Researcher: The target is transcription elongation factor 1 homolog: MGKRKSSRKPQGSKKREPLETQFTCLFCNHPKAVTCKIDTTARIGYLKCKVCGQEWSHDTDALSEPIDVYSLWIDACEEVNKEN

The starting antibody Fv is: VH: DVQLQESGPSLVKPSQTLSLTCSVTGDSITDDNWSWIRKFPGNRLEYMGYVAAFDFTLYNPSLKSRISITRDTSKNQYYLDLNSVTTEDTATYYCANGTLDYWGQGTLVTVSA VL: DIVLTQSPATLSVTPGNSVSLSCRASQSVGSSLHWYQQKSHESPRLLIKAARVRESGIPSRFSGSGSGTDFTLSINSVETEDFGMYFCQQTSVPNRTFGGGTKLEIK

Co-folded model of the target and the binder:
Amino acid sequence: MGKRKSSRKPQGSKKREPLETQFTCLFCNHPKAVTCKIDTTARIGYLKCKVCGQEWSHDTDALSEPIDVYSLWIDACEEVNKEN
Amino acid sequence: DVQLQESGPSLVKPSQTLSLTCSVTGDSITDDNWSWIRKFPGNRLEYMGYVAAFDFTLYNPSLKSRISITRDTSKNQYYLDLNSVTTEDTATYYCANGTLDYWGQGTLVTVSA
Amino acid sequence: DIVLTQSPATLSVTPGNSVSLSCRASQSVGSSLHWYQQKSHESPRLLIKAARVRESGIPSRFSGSGSGTDFTLSINSVETEDFGMYFCQQTSVPNRTFGGGTKLEIK
Repeated sequence: MGKRKSSRKPQGSKKREPLETQFTCLFCNHPKAVTCKIDTTARIGYLKCKVCGQEWSHDTDALSEPIDVYSLWIDACEEVNKEN
Repeated sequence: DVQLQESGPSLVKPSQTLSLTCSVTGDSITDDNWSWIRKFPGNRLEYMGYVAAFDFTLYNPSLKSRISITRDTSKNQYYLDLNSVTTEDTATYYCANGTLDYWGQGTLVTVSA
Repeated sequence: DIVLTQSPATLSVTPGNSVSLSCRASQSVGSSLHWYQQKSHESPRLLIKAARVRESGIPSRFSGSGSGTDFTLSINSVETEDFGMYFCQQTSVPNRTFGGGTKLEIK
């Protein structure tokens, strides 16, 4: 089949990389194993580790970015540890 | 279209090991979580655990060291072994993917002398 | 362990009326709360993921709400095919747990 070309960056411009959407997992410590995504219509952020299978979701707002979902997850894990 | 099918014995004697197979078609099992769930008489569901990529496993603490979930990516199958069963382990056993949007049909396993 | 308490245990309703099913978590689960339907002789079916996102193919009369510890599944104008068991499940922590279920039955 034909080759794919839809993701090519514009030539000659300084790149503006999207904010990071892959992160280190707190449970298995694999780098770039956790993907965070946002459903902007539902205002829900999603998180999943492709290695250890941890998944999580939380409410977001219009300004939320994937790294904010990761930060919420870090905070939630700290709260669970405190309560036990 | 992902499909899951449980297989194994329907009757197991106390103290033996319950062994089940989940055969998966329509997608590779390599990159997702693959779960076992059981439903007791009386309609109570229990999440038993999963196996994930790199053979990472997570088990329900109530099953302690009795449970083992393994996989064979070359056969696109994953397995449940539950050791030292008692009549309390009588249940319908389901396999399911990690997000639990694809489930097998379930298999009733009775533990009886 | 995060305990999910579903209430009521049984809910009797006349078709056409609306109902709300409750799920309360023993600690915050954010929006990592999911709703399943299980009819007699069937496997569980995912209805709502992430507290309020309806799964593909699920009728619009089903909706979910809540965050943190208090969650609700609402069914507007219950139809006869809606009778059965309803379970909530959390995935906020690795030890995933189900609620005890609510049986929706005809009044």

Modeller: All structures and binding outcomes here are computed, with none measured.

Researcher: Numbering each chain sequentially, what does VH A53Q do? Ala53 only grazes the target's Lys50 and Val51.

Modeller: Predicted binding is essentially unchanged. Gln53 packs against Val51 and forms a backbone hydrogen bond with it, apparently to little benefit, so the parent sequence keeps alanine.

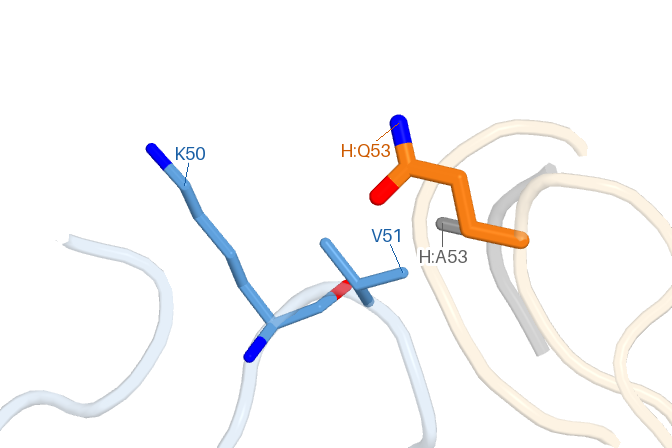
VH A53Q beside target Lys50 and Val51, with the old side chain gray, the new one orange and target residues blue. Here and below, any dashes link polar atoms that lie close in one sampled model; only those that persist from model to model count as bonds in the text.

Researcher: VH Gly98, in CDR-H3, lightly touches target Glu55. What about G98Y?

Modeller: It is predicted to weaken binding. Tyr98 lies against target Gly53, Gln54 and Glu55, hydrogen bonding to the backbones of Gly53 and Glu55. However, VH Asn33 and VL Arg96 lose their bonds to Gly53, so the bulky ring probably displaces useful contacts.

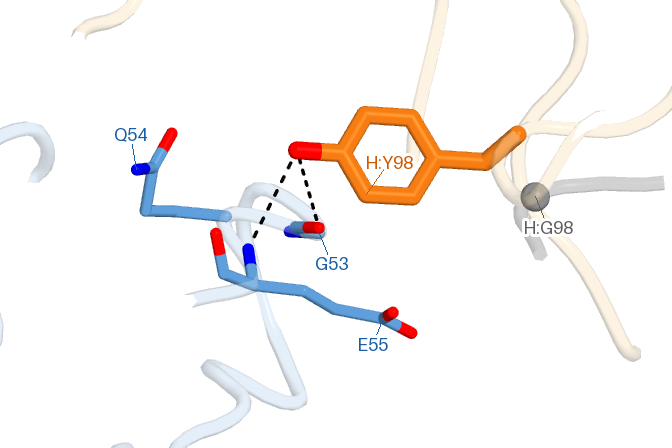
VH G98Y with target Gly53, Gln54 and Glu55.

Researcher: And VH F56P? Phe56 rests against target Cys52.

Modeller: Weaker binding is predicted. Proline makes no lasting contact with the target, suggesting that this loop needs the ring's reach and nonpolar surface.

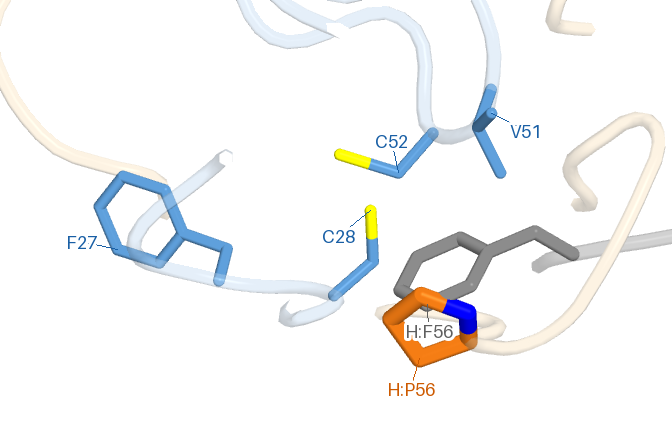
VH F56P with target Phe27, Cys28, Val51 and Cys52.

Researcher: VL Ser31 hydrogen bonds to target Ser57 and Asp59 and packs against His58. How does S31N fare?

Modeller: This substitution is predicted to weaken binding. Asn31 still contacts all three residues, but the backbone-to-backbone bond with Ser57 disappears, as does the bond from VL Ser67 to Asp59. The longer side chain may fit less well, though the contacts leave the cause uncertain.

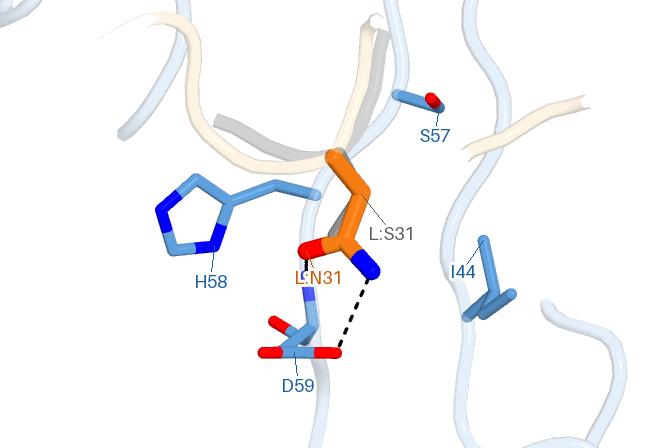
VL S31N with target Ile44, Ser57, His58 and Asp59.

Researcher: What happens with VL G30Y? Gly30 just brushes target Ser57 and His58.

Modeller: The variant is predicted to strengthen binding and becomes the parent sequence. Tyr30 packs against target Trp56, His58 and Ala76, bridging a strand and a helix. Covering this surface, which glycine leaves open, likely outweighs losing the VL Ser67 bond to Asp59.

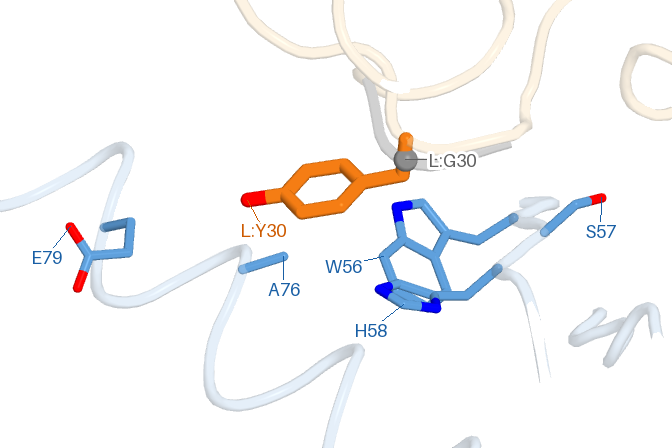
VL G30Y with target Trp56, Ser57, His58, Ala76 and Glu79.

Researcher: Next door, VL Ser32 hydrogen bonds to the backbone of target Ser57. What does S32N do?

Modeller: Predicted binding strengthens, and Asn32 joins Tyr30 in the parent sequence. It bonds to both the backbone and side chain of Ser57, and packs against that residue and Trp56. An amide can both donate and accept hydrogen bonds, which probably suits this strand, even though VL Ser31 loses its backbone pairing with Ser57 and its His58 packing.

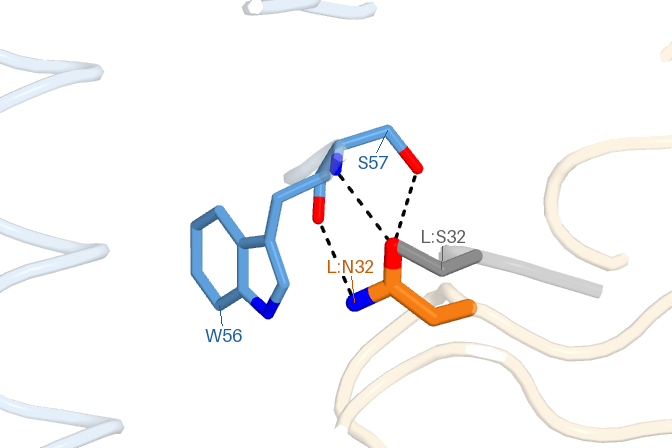
VL S32N with target Trp56 and Ser57.

Researcher: How about VL Y30L, replacing the ring that touches target Trp56, His58 and Ala76?

Modeller: That is predicted to weaken binding sharply. Leucine reaches only Trp56, and VL Val93 loses contact with target Val80. Hydrophobicity alone seems insufficient without the ring's length and flat face.

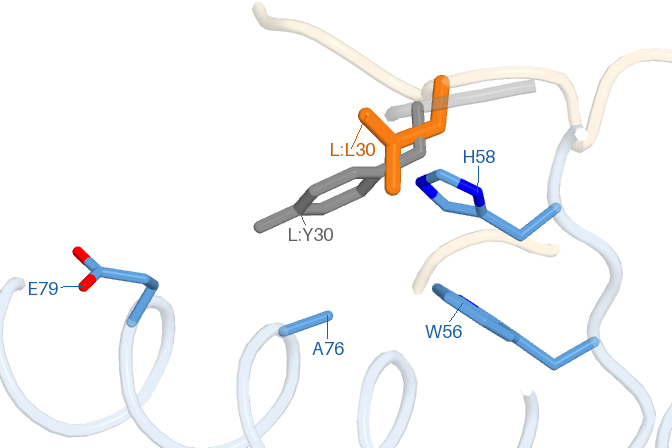
VL Y30L with target Trp56, His58, Ala76 and Glu79.

Researcher: VL Val53 sits at the fringe of target Ala42, Ile44 and Tyr46. What of V53F?

Modeller: Predicted binding holds about level, so valine stays. Phe53 packs against Ala42 and Ile44, but VL Ala50 loses its Ile44 contact. One nonpolar contact may simply replace another.

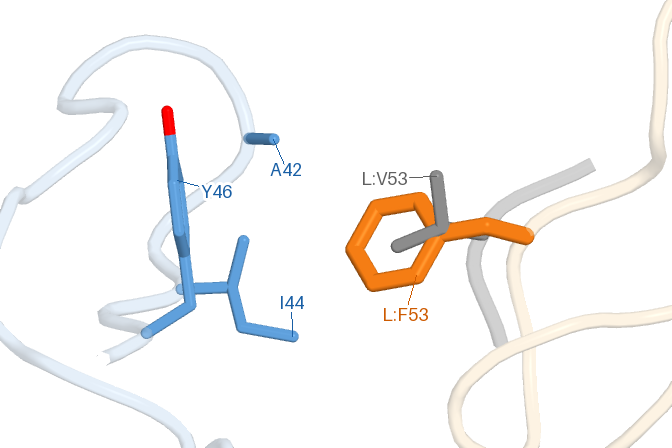
VL V53F with target Ala42, Ile44 and Tyr46.

Researcher: And VL N32K? Asn32 packs against target Trp56 and hydrogen bonds to Ser57.

Modeller: It is predicted to weaken binding greatly. The variant has no reliably modelled placement on the target, so its contacts cannot be read. A long, charged side chain may be hard to accommodate against this strand.

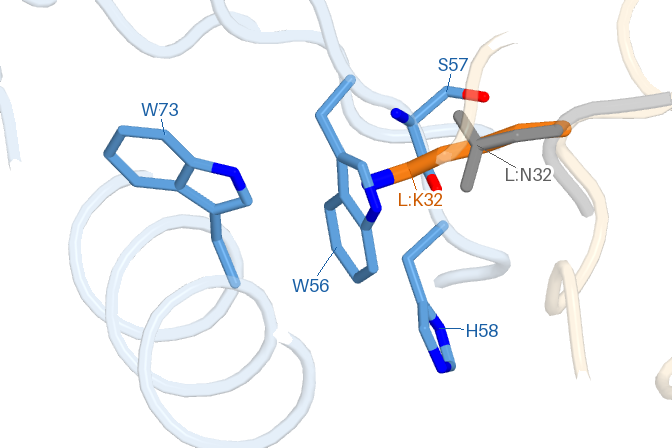
VL N32K laid onto the parent sequence's pose, with target Trp56, Ser57, His58 and Trp73.

Researcher: What does VL Y30S do to the packing on target Trp56, His58 and Ala76?

Modeller: Binding is predicted to weaken substantially. Serine touches only His58, and although VL Ser67 regains its bond to Asp59, that seems poor compensation. Like glycine and leucine, serine fails to span the patch that tyrosine covers.

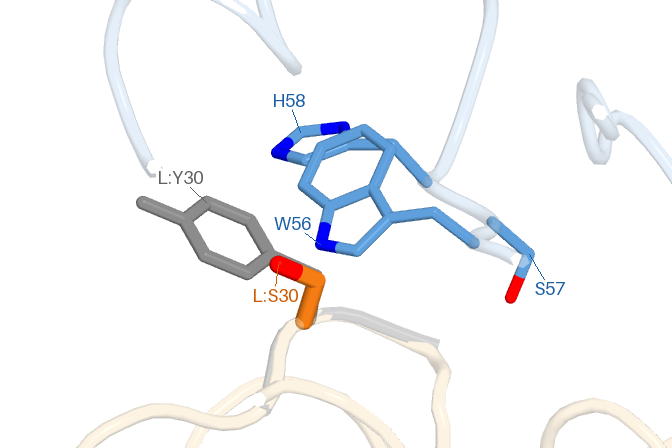
VL Y30S with target Trp56, Ser57 and His58, the earlier binder laid onto the new pose.

Researcher: VH Asp31 makes only glancing contact with target Lys48. What about D31E?

Modeller: The prediction shows no appreciable change, and aspartate stays. Glu31 merely skims target Lys50, so the longer acid appears to find no firm partner.

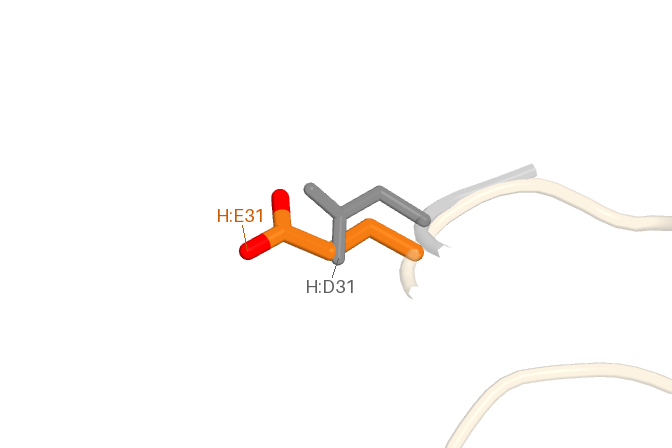
VH D31E, with no target residue near enough to be drawn.

Researcher: And VH D31Y, at that same spot by target Lys48?

Modeller: This variant is predicted to weaken binding. Tyr31 hardly reaches target Lys50 and Val51. VH Ala52 and Ala53 gain packing, but VH Tyr50 loses its bond to the Cys52 backbone and VH Asn33 its packing on Gly53. The ring may shift the neighbouring loops unfavorably.

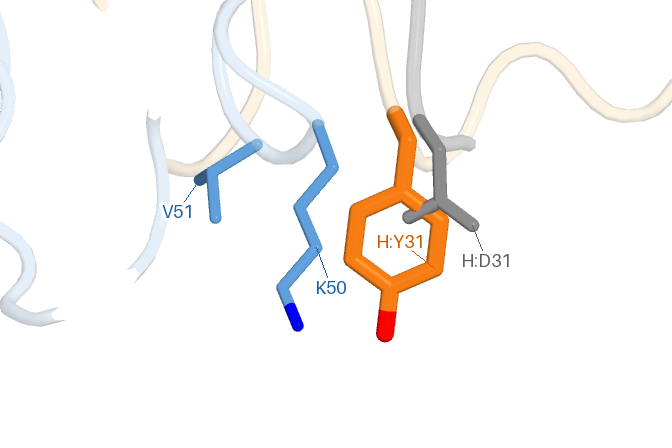
VH D31Y with target Lys50 and Val51, the earlier binder laid onto the new pose.

Researcher: VL Gln27 grazes Val80 and Glu83 on the target's helix. How does Q27L compare?

Modeller: It leaves predicted binding much the same and is not kept. Leu27 makes no persistent target contact, so the position seems peripheral.

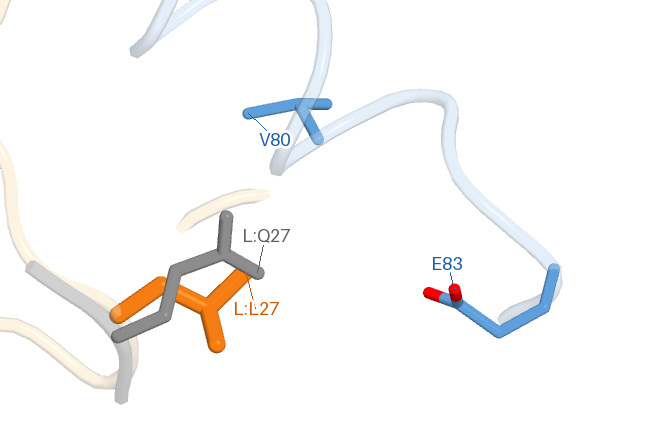
VL Q27L with target Val80 and Glu83.

Researcher: What about VL V93I, where valine packs against target Val80?

Modeller: Predicted binding barely moves, so valine remains. Ile93 has no consistent contact, while VL Ser31 trades its Asp59 bond for bonds to Ser57 and the His58 backbone. Either these changes cancel or the Val80 contact contributes little.

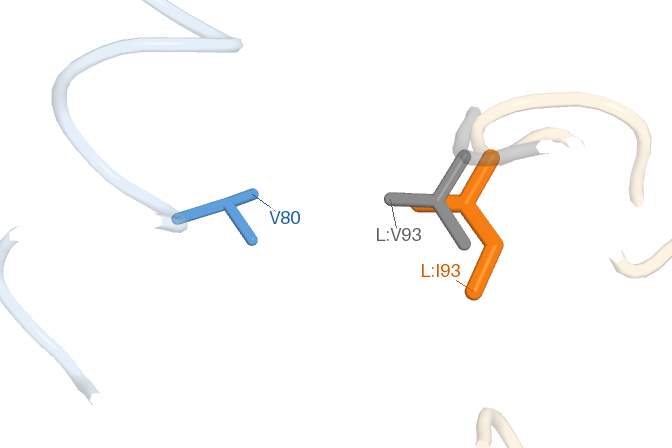
VL V93I with target Val80.

Researcher: VL N32D changes the amide lying against target Trp56 and Ser57 to an acid. What follows?

Modeller: A large weakening of binding is predicted. Asp32 keeps the Trp56 packing and the bond to the Ser57 side chain, but loses the backbone bond. A likely reason is that a carboxylate cannot donate to a backbone carbonyl, and partly burying its charge near target Glu55 could add a cost.

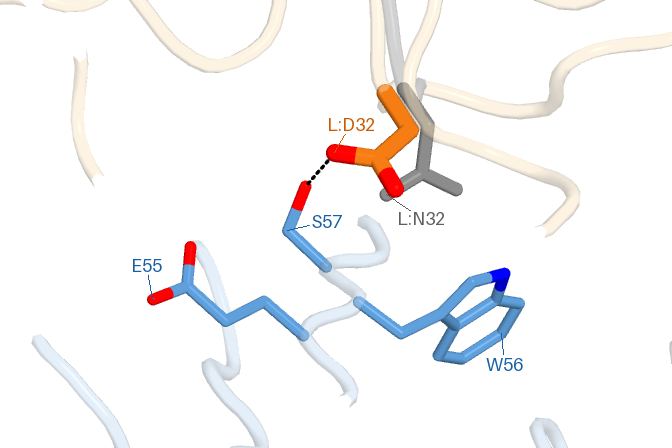
VL N32D with target Glu55, Trp56 and Ser57.

Researcher: In the current parent sequence, VL Ser31 hydrogen bonds to target Asp59. What does S31T do?

Modeller: It is predicted to strengthen binding and is carried forward. Thr31 gives up that bond, but bonds to the Ser57 side chain and the backbones of Ser57 and His58, and packs against His58 and Asp59. VL Ala50 also regains contact with target Tyr46. Serine made similar bonds in the V93I variant without a net gain, so threonine's methyl probably helps, adding packing while staying shorter than asparagine.

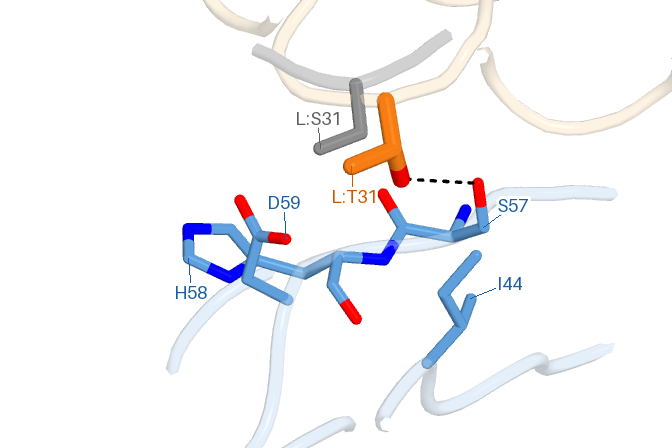
VL S31T with target Ile44, Ser57, His58 and Asp59.

Researcher: Which design is best overall?

Modeller: The one with VL G30Y+S31T+S32N, which has a confidently modelled interface and is predicted to bind far more strongly than the start: VH: DVQLQESGPSLVKPSQTLSLTCSVTGDSITDDNWSWIRKFPGNRLEYMGYVAAFDFTLYNPSLKSRISITRDTSKNQYYLDLNSVTTEDTATYYCANGTLDYWGQGTLVTVSA VL: DIVLTQSPATLSVTPGNSVSLSCRASQSVYTNLHWYQQKSHESPRLLIKAARVRESGIPSRFSGSGSGTDFTLSINSVETEDFGMYFCQQTSVPNRTFGGGTKLEIK

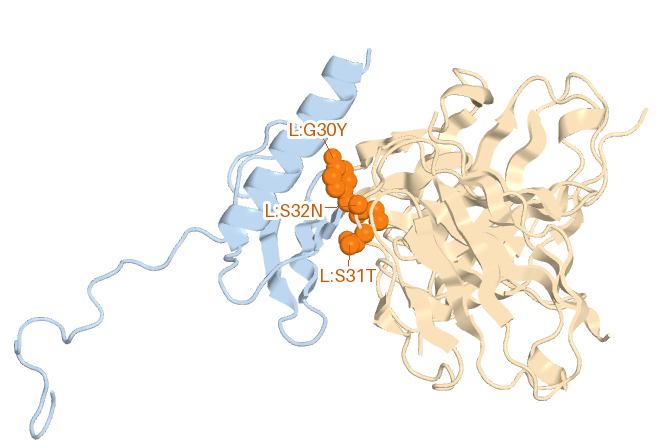
The final complex, with the target pale blue, the binder pale orange and the side chains that differ from the start as orange spheres.

Researcher: What does this target want from a binder?

Modeller: The predictions favor a close fit between CDR-L1 and the target's stretch from Trp56 to Asp59. That means an aromatic ring at VL 30 reaching Ala76, a compact branched hydroxyl side chain at VL 31, and a neutral amide at VL 32 bonding to Ser57.

They also favor keeping VH Phe56, which works alongside VH Asn33, Tyr50 and Phe54 to cover the target's Val51 to Gly53. Salt bridges from VH Asp32 to target Lys48 and VL Arg52 to target Asp59 persist in the final model, though neither was tested by substitution.

The predictions argue against small or aliphatic residues at VL 30, asparagine at VL 31, either charge at VL 32, proline at VH 56, and tyrosine at VH 31 or 98. The substitutions tried at VH 53 and VL 27, 53 and 93 make little predicted difference.